# Antibody loops on a LuxR-type helix-turn-helix domain

The surface this antibody covers is mostly helical, with a few adjoining loops, and mixes positively charged side chains with small polar and hydrophobic ones. It belongs to an HTH luxR-type domain-containing protein from unclassified Acidobacteriota. All structures and binding effects described here come from a prediction model, not from laboratory experiments.

Target sequence, possibly one domain of the protein: MERNQPGALNLESVTRKFRLTKRETETVKLLLQDLSTKQIASRMDISPNTAKAFLRSVMIKVGAENRTGIIARLLQASKAMNGEGLL

Starting antibody Fv: VH: QVQLVQSGAEVKKPGSSVKVSCKASGGSIEFEFIGWVRQAPGQGLEWVGSVVPKNGKANYARKFQGRVTITADKSSNIAYMELTSLRFEDTAVYYCARIQIGSDDPDSPDDDFLNLVWGQGTTVTVSS VL: QSALTQPPSASGSPGQSVTISCTGTYNDIDDEQDISWYQQHAGKVPKLMIFEDSRRPSGVPDRFSGSKSGNTASLTVSGLQAEDEADYYCSSLDANNFLPVFGGGTKLTVL

Predicted starting complex, target first:
């Protein structure tokens, strides 16, 4: 691993892997900023119930049981891709 | 623009079983939520249950627990609802529905809402 | 029994306005739940008329309006026309498990 490699999540690769929509990707970006569901909804100009639906859809796509699990699955997938990308 | 087309009408005897199919076209159901709603003659809409085709996880309304099985075959793009130990009060129109959760088309004015998109319905008649 | 309560019927003459109520019970409607309204003509599938309490899908005329205050949602049909005679259902969808709840329905009669 090179010292200048970022530790940040590679969201483009991960959204492609899990086939996230643009709105689902936007929801994930806001989730990664530790925003609440209400804050996500406000930022996206949607109802809180619709924001919950986007989060639920992401959980299904990445195979997570809850919000924390979303982040864990995305980070896990990103790390695997970064290691394989060096090959 | 996933469209749902259901199997034809069924006439069944009490104590038997029925299996209704719901075929999707215009897109994959893999990541969808496919639900079932019934409506007895002259009555309102009643949720039966749902399935997520990707992982096969199903949820059933308490009233139907133990008598209903909802499945999906994502390779054929078909969802199924099987109801067993049929009773006269199970006579109803059974609708499959998908839960629409926005769109990834940035030009769509309807991409930020949550609703049900319905199949045409399947009439199940339970009579002796 | 439905957890969303609607009057079983409503009526009005052509050109009038009719309002149909939808009242939740404990755990069915809260500040964050959205109400949808479906129209169903006899023998037809339900059609979405209102979503997110007050929004209209494309193709639904603006004489159909929705609102929500506290634990009660309302559908108002203004400029009543004969083709508005149908059953109307309110619904909420629990986004955590995608579990819809339907009101008992209101038969709207145009006199």
């Amino acid at each position: 691993m090179e010292r200048n490699q970022p530790g940040a999540l590679n969201l483009e690769s991960v959204t492609r892997k899990f086939r996230l929509t643009k709105r689902e990707t936007e929801t994930v970006k806001l989730l990664l900023q530790d925003l609440s569901t209400k804050q996500i909804a406000s930022r996206m100009d949607i109802s809180p119930n619709t924001a919950k639906a986007f989060l639920r859809s992401v959980m299904i796509k990445v195979g997570a049981e809850n919000r924390t699990g979303i982040i864990a699955r995305l980070l896990q997938a990103s790390k695997a891709m970064n290691g394989e990308g060096l090959l | 623009q996933v469209q749902l087309v259901q199997s034809g009408a069924e006439v069944k005897k009490p104590g038997s079983s029925v299996k209704v199919s719901c075929k999707a076209s215009g897109g994959s159901i893999e990541f969808e939520f496919i639900g079932w709603v019934r409506q007895a003659p002259g009555q309102g809409l009643e949720w039966v249950g749902s399935v997520v085709p990707k992982n096969g996880k199903a949820n059933y309304a308490r009233k139907f627990q133990g008598r209903v099985t909802i499945t999906a075959d994502k390779s054929s793009n078909i969802a199924y609802m099987e109801l067993t130990s049929l009773r006269f009060e199970d006579t109803a129109v059974y609708y499959c529905a998908r839960i629409q959760i926005g769109s990834d088309d940035p030009d769509s004015p309807d991409d930020d809402f949550l609703n049900l998109v319905w199949g045409q319905g399947t009439t199940v008649t339970v009579s002796s | 029994q439905s957890a969303l309560t609607q009057p079983p019927s409503a009526s009005g003459s052509p050109g009038q306005s009719v309002t149909i109520s939808c009242t939740g019970t404990y755990n069915d409607i809260d500040d964050e739940q959205d109400i949808s309204w479906y129209q169903q003509h006899a023998g037809k599938v339900p059609k979405l008329m209102i979503f997110e309490d007050s929004r209209r899908p494309s193709g639904v005329p603006d004489r159909f309006s929705g609102s929500k205050s506290g634990n009660t949602a309302s559908l108002t049909v203004s400029g009543l026309q004969a083709e508005d005679e149908a059953d109307y259902y309110c619904s909420s969808l629990d986004a955590n498990n995608f579990l819809p709840v339907f009101g008992g329905g209101t038969k709207l009669t145009v006199l």

Binder residues carry H: for the heavy chain or L: for the light chain, and unprefixed residues belong to the target. Numbering runs sequentially along each chain. Each variant is made from the best design so far and compared with it.

## Loops near Asn49 and Ala53

Q: H:Leu114 in CDR-H3 rests against Ala53, and L:Glu32 in CDR-L1 forms salt bridges with Lys38 and Lys52. What happens with H:L114Y and L:E32W together?

A: The variant ranks about the same, and the starting design stays. The binder shifts: H:Tyr114 lies against Asn49, and L:Trp32 touches Lys38 but cannot form salt bridges. Gains elsewhere, including a salt bridge from H:Lys57 to Glu65, may offset the losses.

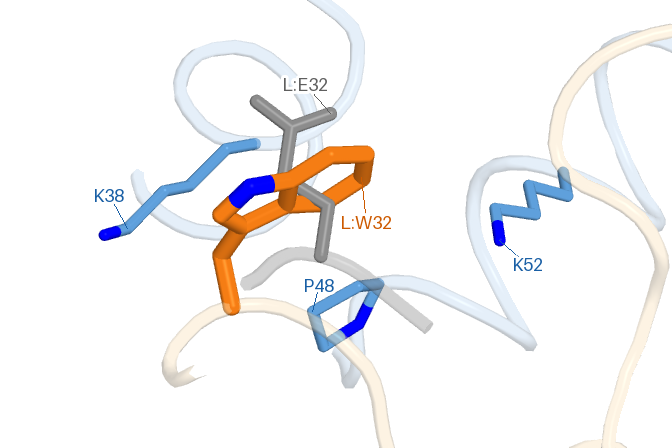
L:E32W near Lys38, Pro48 and Lys52, with the old binder laid onto the new pose, the old side chain gray, the new one orange and target residues blue. Only one of the repeated predictions is pictured each time, with dashes for its possible hydrogen bonds; only those that persist from model to model count as bonds in the text.

Q: In CDR-L3, L:Leu93 makes a backbone hydrogen bond to Asn49, while L:Pro100 has no lasting target contact. What do L:L93F and L:P100A do?

A: The modelled interaction gets much stronger, and both substitutions are carried forward. L:Phe93 only grazes Asn49 and L:Ala100 makes no steady contact, so their own contacts do not explain the gain. Elsewhere, H:Phe33 gains Ser57, H:Asp111 gains Arg23 and L:Phe98 gains Ile60, while H:Glu30 loses its salt bridge to Arg19. The loop may settle differently, but neither substitution can be credited alone.

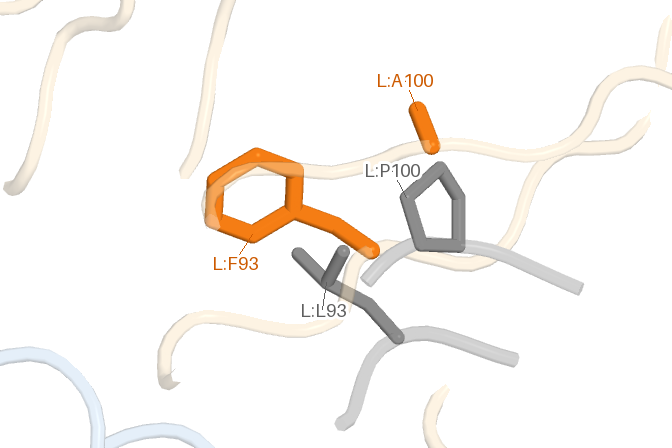
L:L93F and L:P100A, with no target residue close enough to be drawn.

Q: H:Leu114 still sits against Ala53. What is the effect of H:L114G?

A: This variant is far less likely to bind, by the model, and is dropped. H:Gly114 loses the contact and H:Phe113 takes over at Ala53, while H:Asp112 loses its hold on Arg23 and Ile46. Glycine probably both removes hydrophobic packing and loosens the loop.

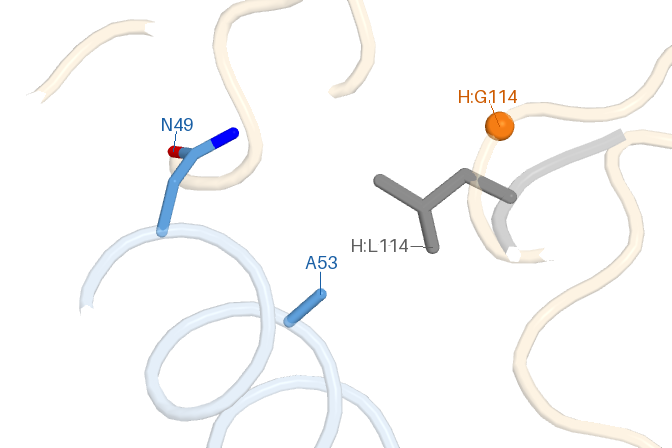
H:L114G beside Asn49 and Ala53.

## The light-chain side of the interface

Q: L:Asn96 in CDR-L3 only brushes Arg56. How does L:N96W fare?

A: It ranks worse, so asparagine stays. The tryptophan lies against Lys52, Arg56 and Met59, with a backbone hydrogen bond to Arg56. The added contact brings no benefit, perhaps because a bulky, uncharged ring is a poor match for this positive patch.

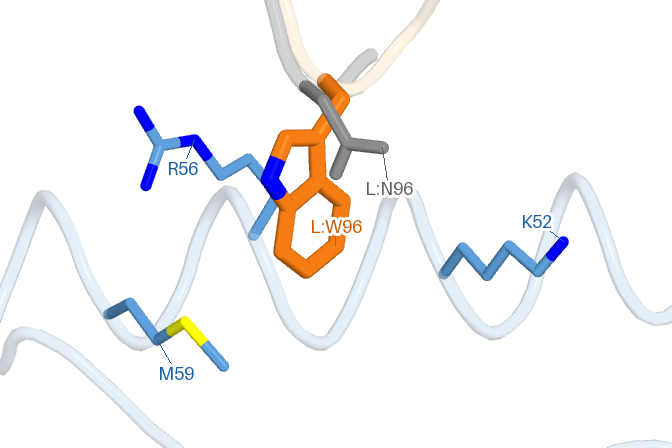
L:N96W with Lys52, Arg56 and Met59.

Q: H:Asp111 touches Arg23, and L:Phe98 lies against Arg56 and Ile60. What follows from H:D111Y with L:F98Y?

A: The predicted effect is strongly negative, and neither is kept. The model cannot place the binder reliably, so there are no new contacts to interpret. Losing a negative charge near Arg23 or adding a hydroxyl near Ile60 could each be responsible.

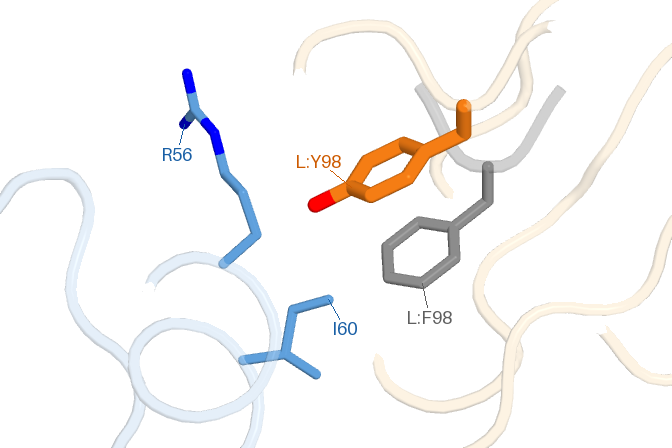
L:F98Y near Arg56 and Ile60.

Q: L:Asp34 in CDR-L1 hydrogen-bonds to Ser47 and touches Asn49. What does L:D34F change?

A: The variant is expected to be a much weaker binder and is set aside. L:Phe34 holds no steady target contact. Its ring cannot replace the carboxylate as a partner for the serine, which probably accounts for the loss.

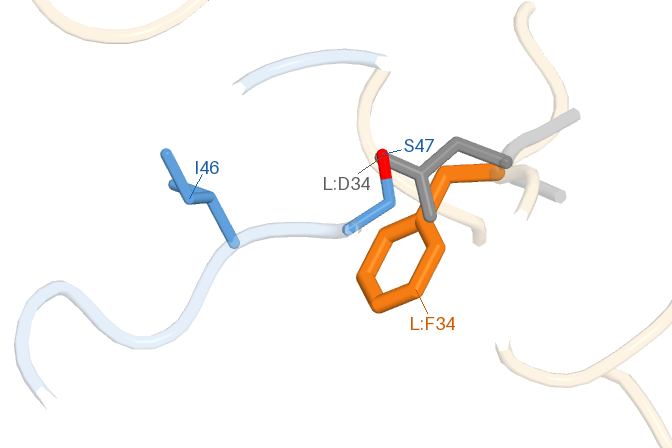
L:D34F near Ile46 and Ser47, with the old binder laid onto the new pose.

Q: L:Ala95 in CDR-L3 sits against Ala53. How does L:A95Y compare?

A: It ranks far worse, and alanine remains. No dependable binding arrangement emerges. A plausible inference is that this position lies too close to the helix to fit an aromatic ring.

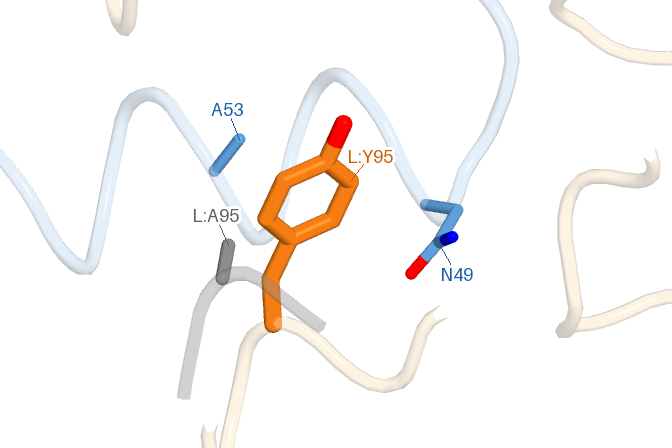
L:A95Y beside Asn49 and Ala53.

Q: L:Asn96 is only lightly in contact with Arg56. What about L:N96D?

A: The modelled interaction gets stronger, and this becomes the best design so far. L:Asp96 forms salt bridges with Lys52 and Arg56, plus a backbone hydrogen bond to Arg56. Nearby, L:Phe93 gains a backbone hydrogen bond to Asn49 and L:Ala95 reaches Lys52, though a few contacts elsewhere lapse. Aspartate is about the size of asparagine, so its negative charge is the likely advantage.

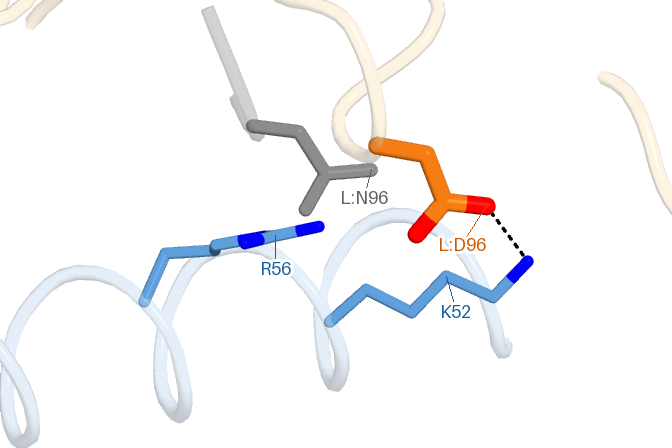
L:N96D with Lys52 and Arg56.

## CDR-H1 and CDR-L3

Q: H:Glu32 in CDR-H1 has no steady contact with the target. What does H:E32Q do?

A: The variant is more likely to bind, by the model, and the substitution is carried forward. H:Gln32 makes no steady contact either, so direct contacts leave this result unexplained.

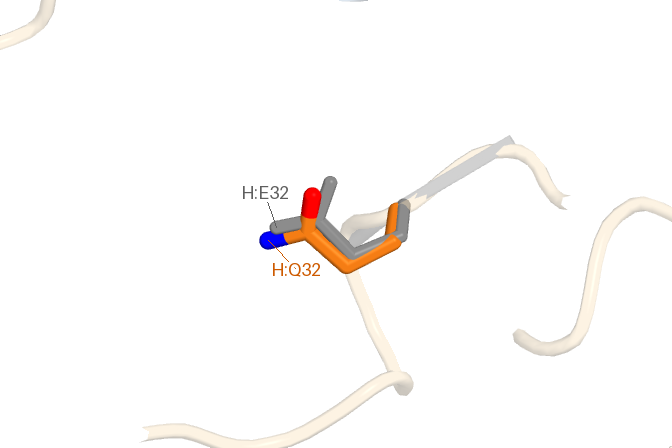
H:E32Q, with no target residue near enough to be drawn.

Q: H:Glu30 grazes Ile60, while L:Asp96 now has a salt bridge with Lys52 and a backbone hydrogen bond to Arg56. What happens with H:E30R and L:D96T?

A: The pair ranks far worse and is discarded. H:Arg30 still only grazes Ile60, and L:Thr96 keeps the backbone bond but loses Lys52. The missing salt bridge is a likely cause, although adding arginine near a positive surface may also contribute.

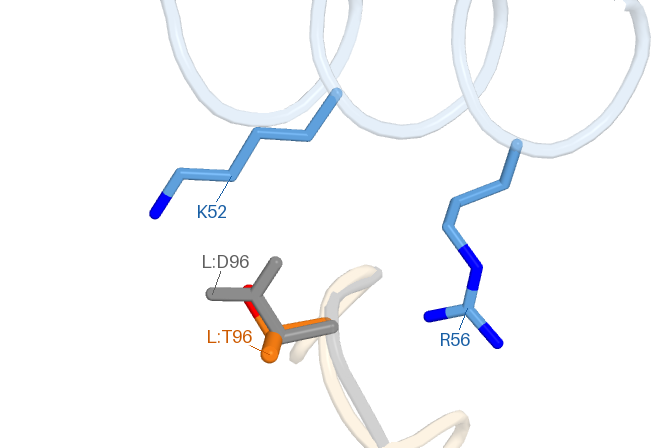
L:D96T near Lys52 and Arg56.

Q: L:Asp96 engages Lys52 and Arg56, and L:Phe98 rests on Arg56. How do L:D96L and L:F98T fare together?

A: The modelled interaction gets much weaker, so both original residues stay. L:Leu96 scarcely reaches Arg56, L:Thr98 has no steady contact, and heavy-chain contacts with Arg23, Ser57 and Ile60 are lost. Charge pairing and aromatic packing disappear together, so their shares of the loss cannot be separated.

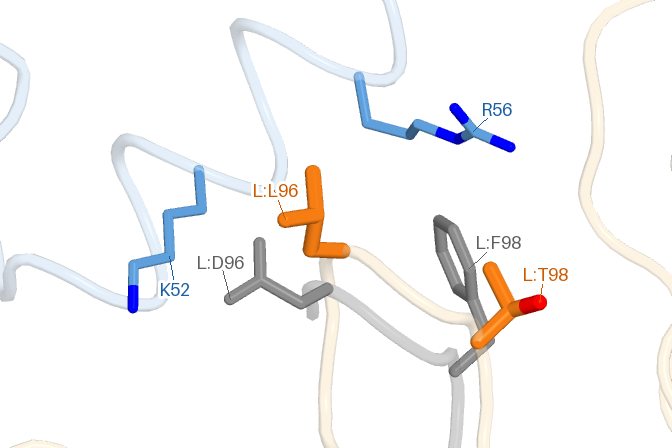
L:D96L and L:F98T near Lys52 and Arg56.

## Around Ala53 and Arg23

Q: H:Leu114 lies against Ala53. What is the effect of H:L114I?

A: The predicted effect is about neutral, and leucine is retained. H:Ile114 also touches Ala53, and a branched hydrophobic side chain of the same size seems to do the same job.

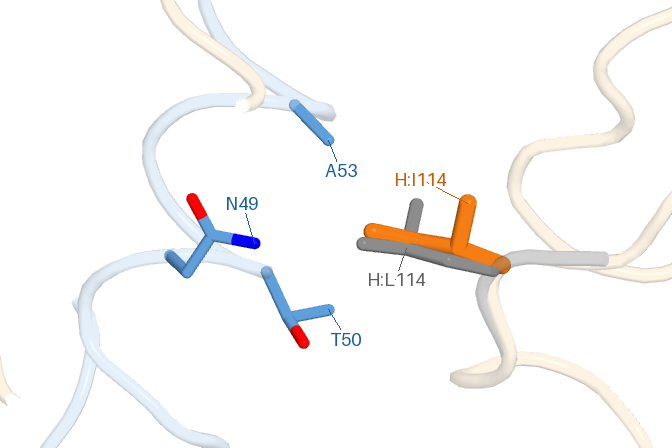
H:L114I with Asn49, Thr50 and Ala53.

Q: H:Phe33 in CDR-H1 covers Arg56, Ser57 and Ile60. How does H:F33W compare?

A: The variant is expected to be a weaker binder and is not kept. H:Trp33 retains Arg56 and Ile60 but trades Ser57 for Ala53. The larger ring may fit this stretch of helix less snugly.

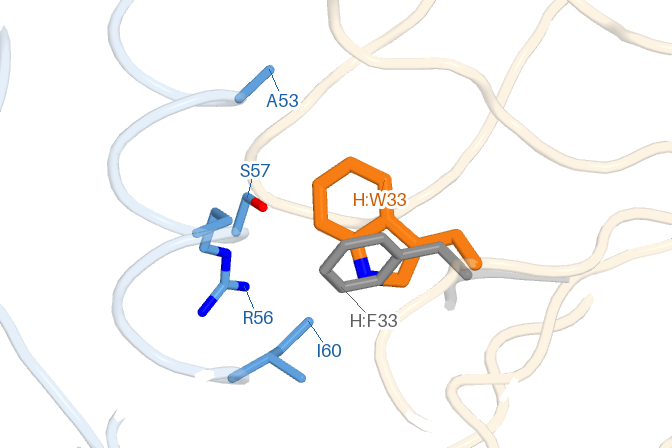
H:F33W with Ala53, Arg56, Ser57 and Ile60.

Q: L:Ala95 now nestles against Asn49, Lys52 and Ala53, with a backbone hydrogen bond to Asn49. What does L:A95K do?

A: It is far less likely to bind, by the model, and is dropped. The binder's placement becomes uncertain. As with tyrosine, crowding is the likely problem, and lysine also brings a positive charge close to Lys52.

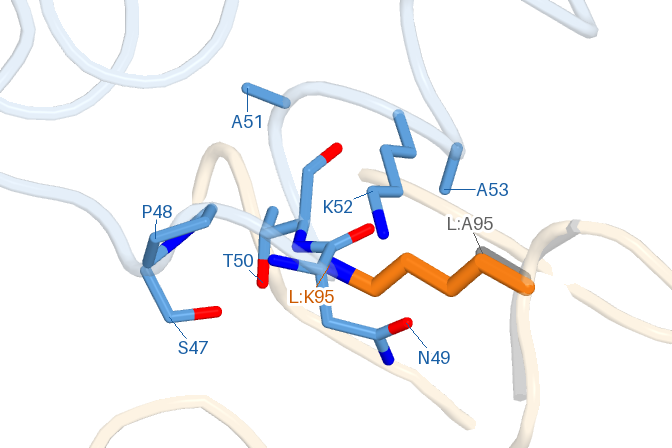
L:A95K beside the stretch from Ser47 to Ala53, with the variant laid onto the earlier design's pose.

Q: With H:Leu114 against Ala53, what follows from H:L114M?

A: It ranks worse, and leucine stays. H:Met114 keeps the Ala53 contact, but H:Lys54 loses a hydrogen bond to the backbone of Ile60. The flexible methionine may brace the loop less well than leucine or isoleucine, though the local contacts do not show this.

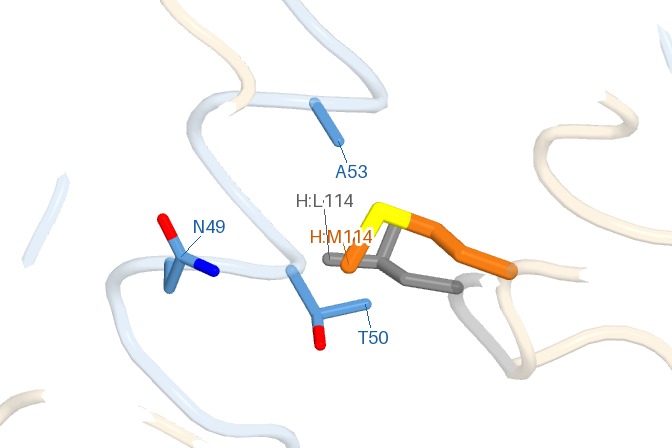
H:L114M with Asn49, Thr50 and Ala53.

Q: H:Asp112 in CDR-H3 forms a salt bridge with Arg23 and touches Ile46. What happens with H:D112E?

A: The predicted effect is strongly negative, and aspartate is kept. H:Glu112 holds neither contact, and the heavy chain also loses contacts with Arg56 and Ile60. Since the charge is unchanged, the extra methylene probably misplaces the carboxylate.

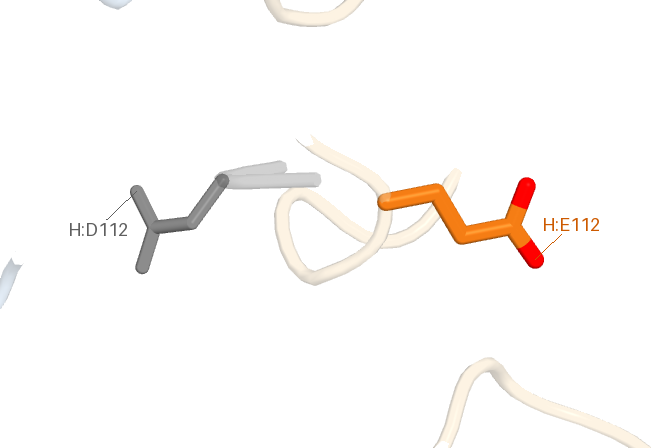
H:D112E with the old binder laid onto the new pose and no target residue close enough to be drawn.

## The whole complex

The best design overall carries L:L93F, L:P100A, L:N96D and H:E32Q. It ranks far better than the start, and its interface is predicted with confidence.

Final design: VH: QVQLVQSGAEVKKPGSSVKVSCKASGGSIEFQFIGWVRQAPGQGLEWVGSVVPKNGKANYARKFQGRVTITADKSSNIAYMELTSLRFEDTAVYYCARIQIGSDDPDSPDDDFLNLVWGQGTTVTVSS VL: QSALTQPPSASGSPGQSVTISCTGTYNDIDDEQDISWYQQHAGKVPKLMIFEDSRRPSGVPDRFSGSKSGNTASLTVSGLQAEDEADYYCSSFDADNFLAVFGGGTKLTVL

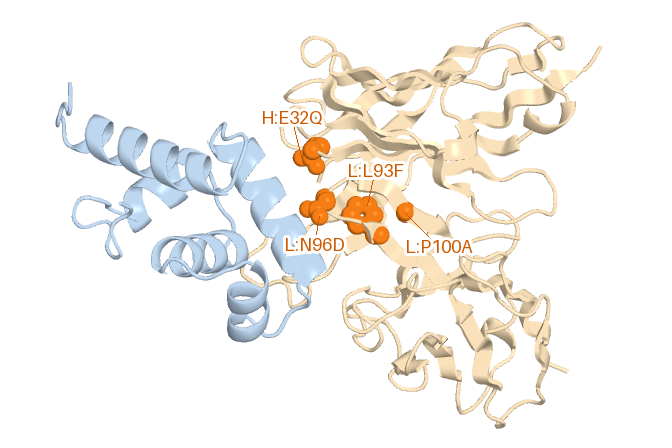
The whole final complex, with the target pale blue, the binder pale orange and side chains that differ from the start shown as orange spheres.

## What this target wants

The predictions favor aspartates at three polar sites: L:Asp96 by Lys52 and Arg56, H:Asp112 by Arg23, and L:Asp34 by Ser47. L:Glu32 pairs with Lys38 and L:Glu52 hydrogen-bonds to Ser47 and Thr50, though neither is varied alone.

Along the helix, they favor hydrophobic side chains of fitting size: alanine at L:95, leucine or isoleucine at H:114, and phenylalanine at H:33. L:Phe98 covers Arg56, H:Ile101 meets Ala53 and Phe54, and H:Phe31, H:Val52 and H:Lys54 gather around Ile60. The L:Phe93 and L:Ala100 pair and H:Gln32 are also favored, for reasons their contacts leave open.

The model argues against large residues at L:95, aromatic replacements at L:34 and L:96, tryptophan at H:33, and glycine or methionine at H:114. At H:112, even a side chain of the same charge is disfavored when it is one carbon longer.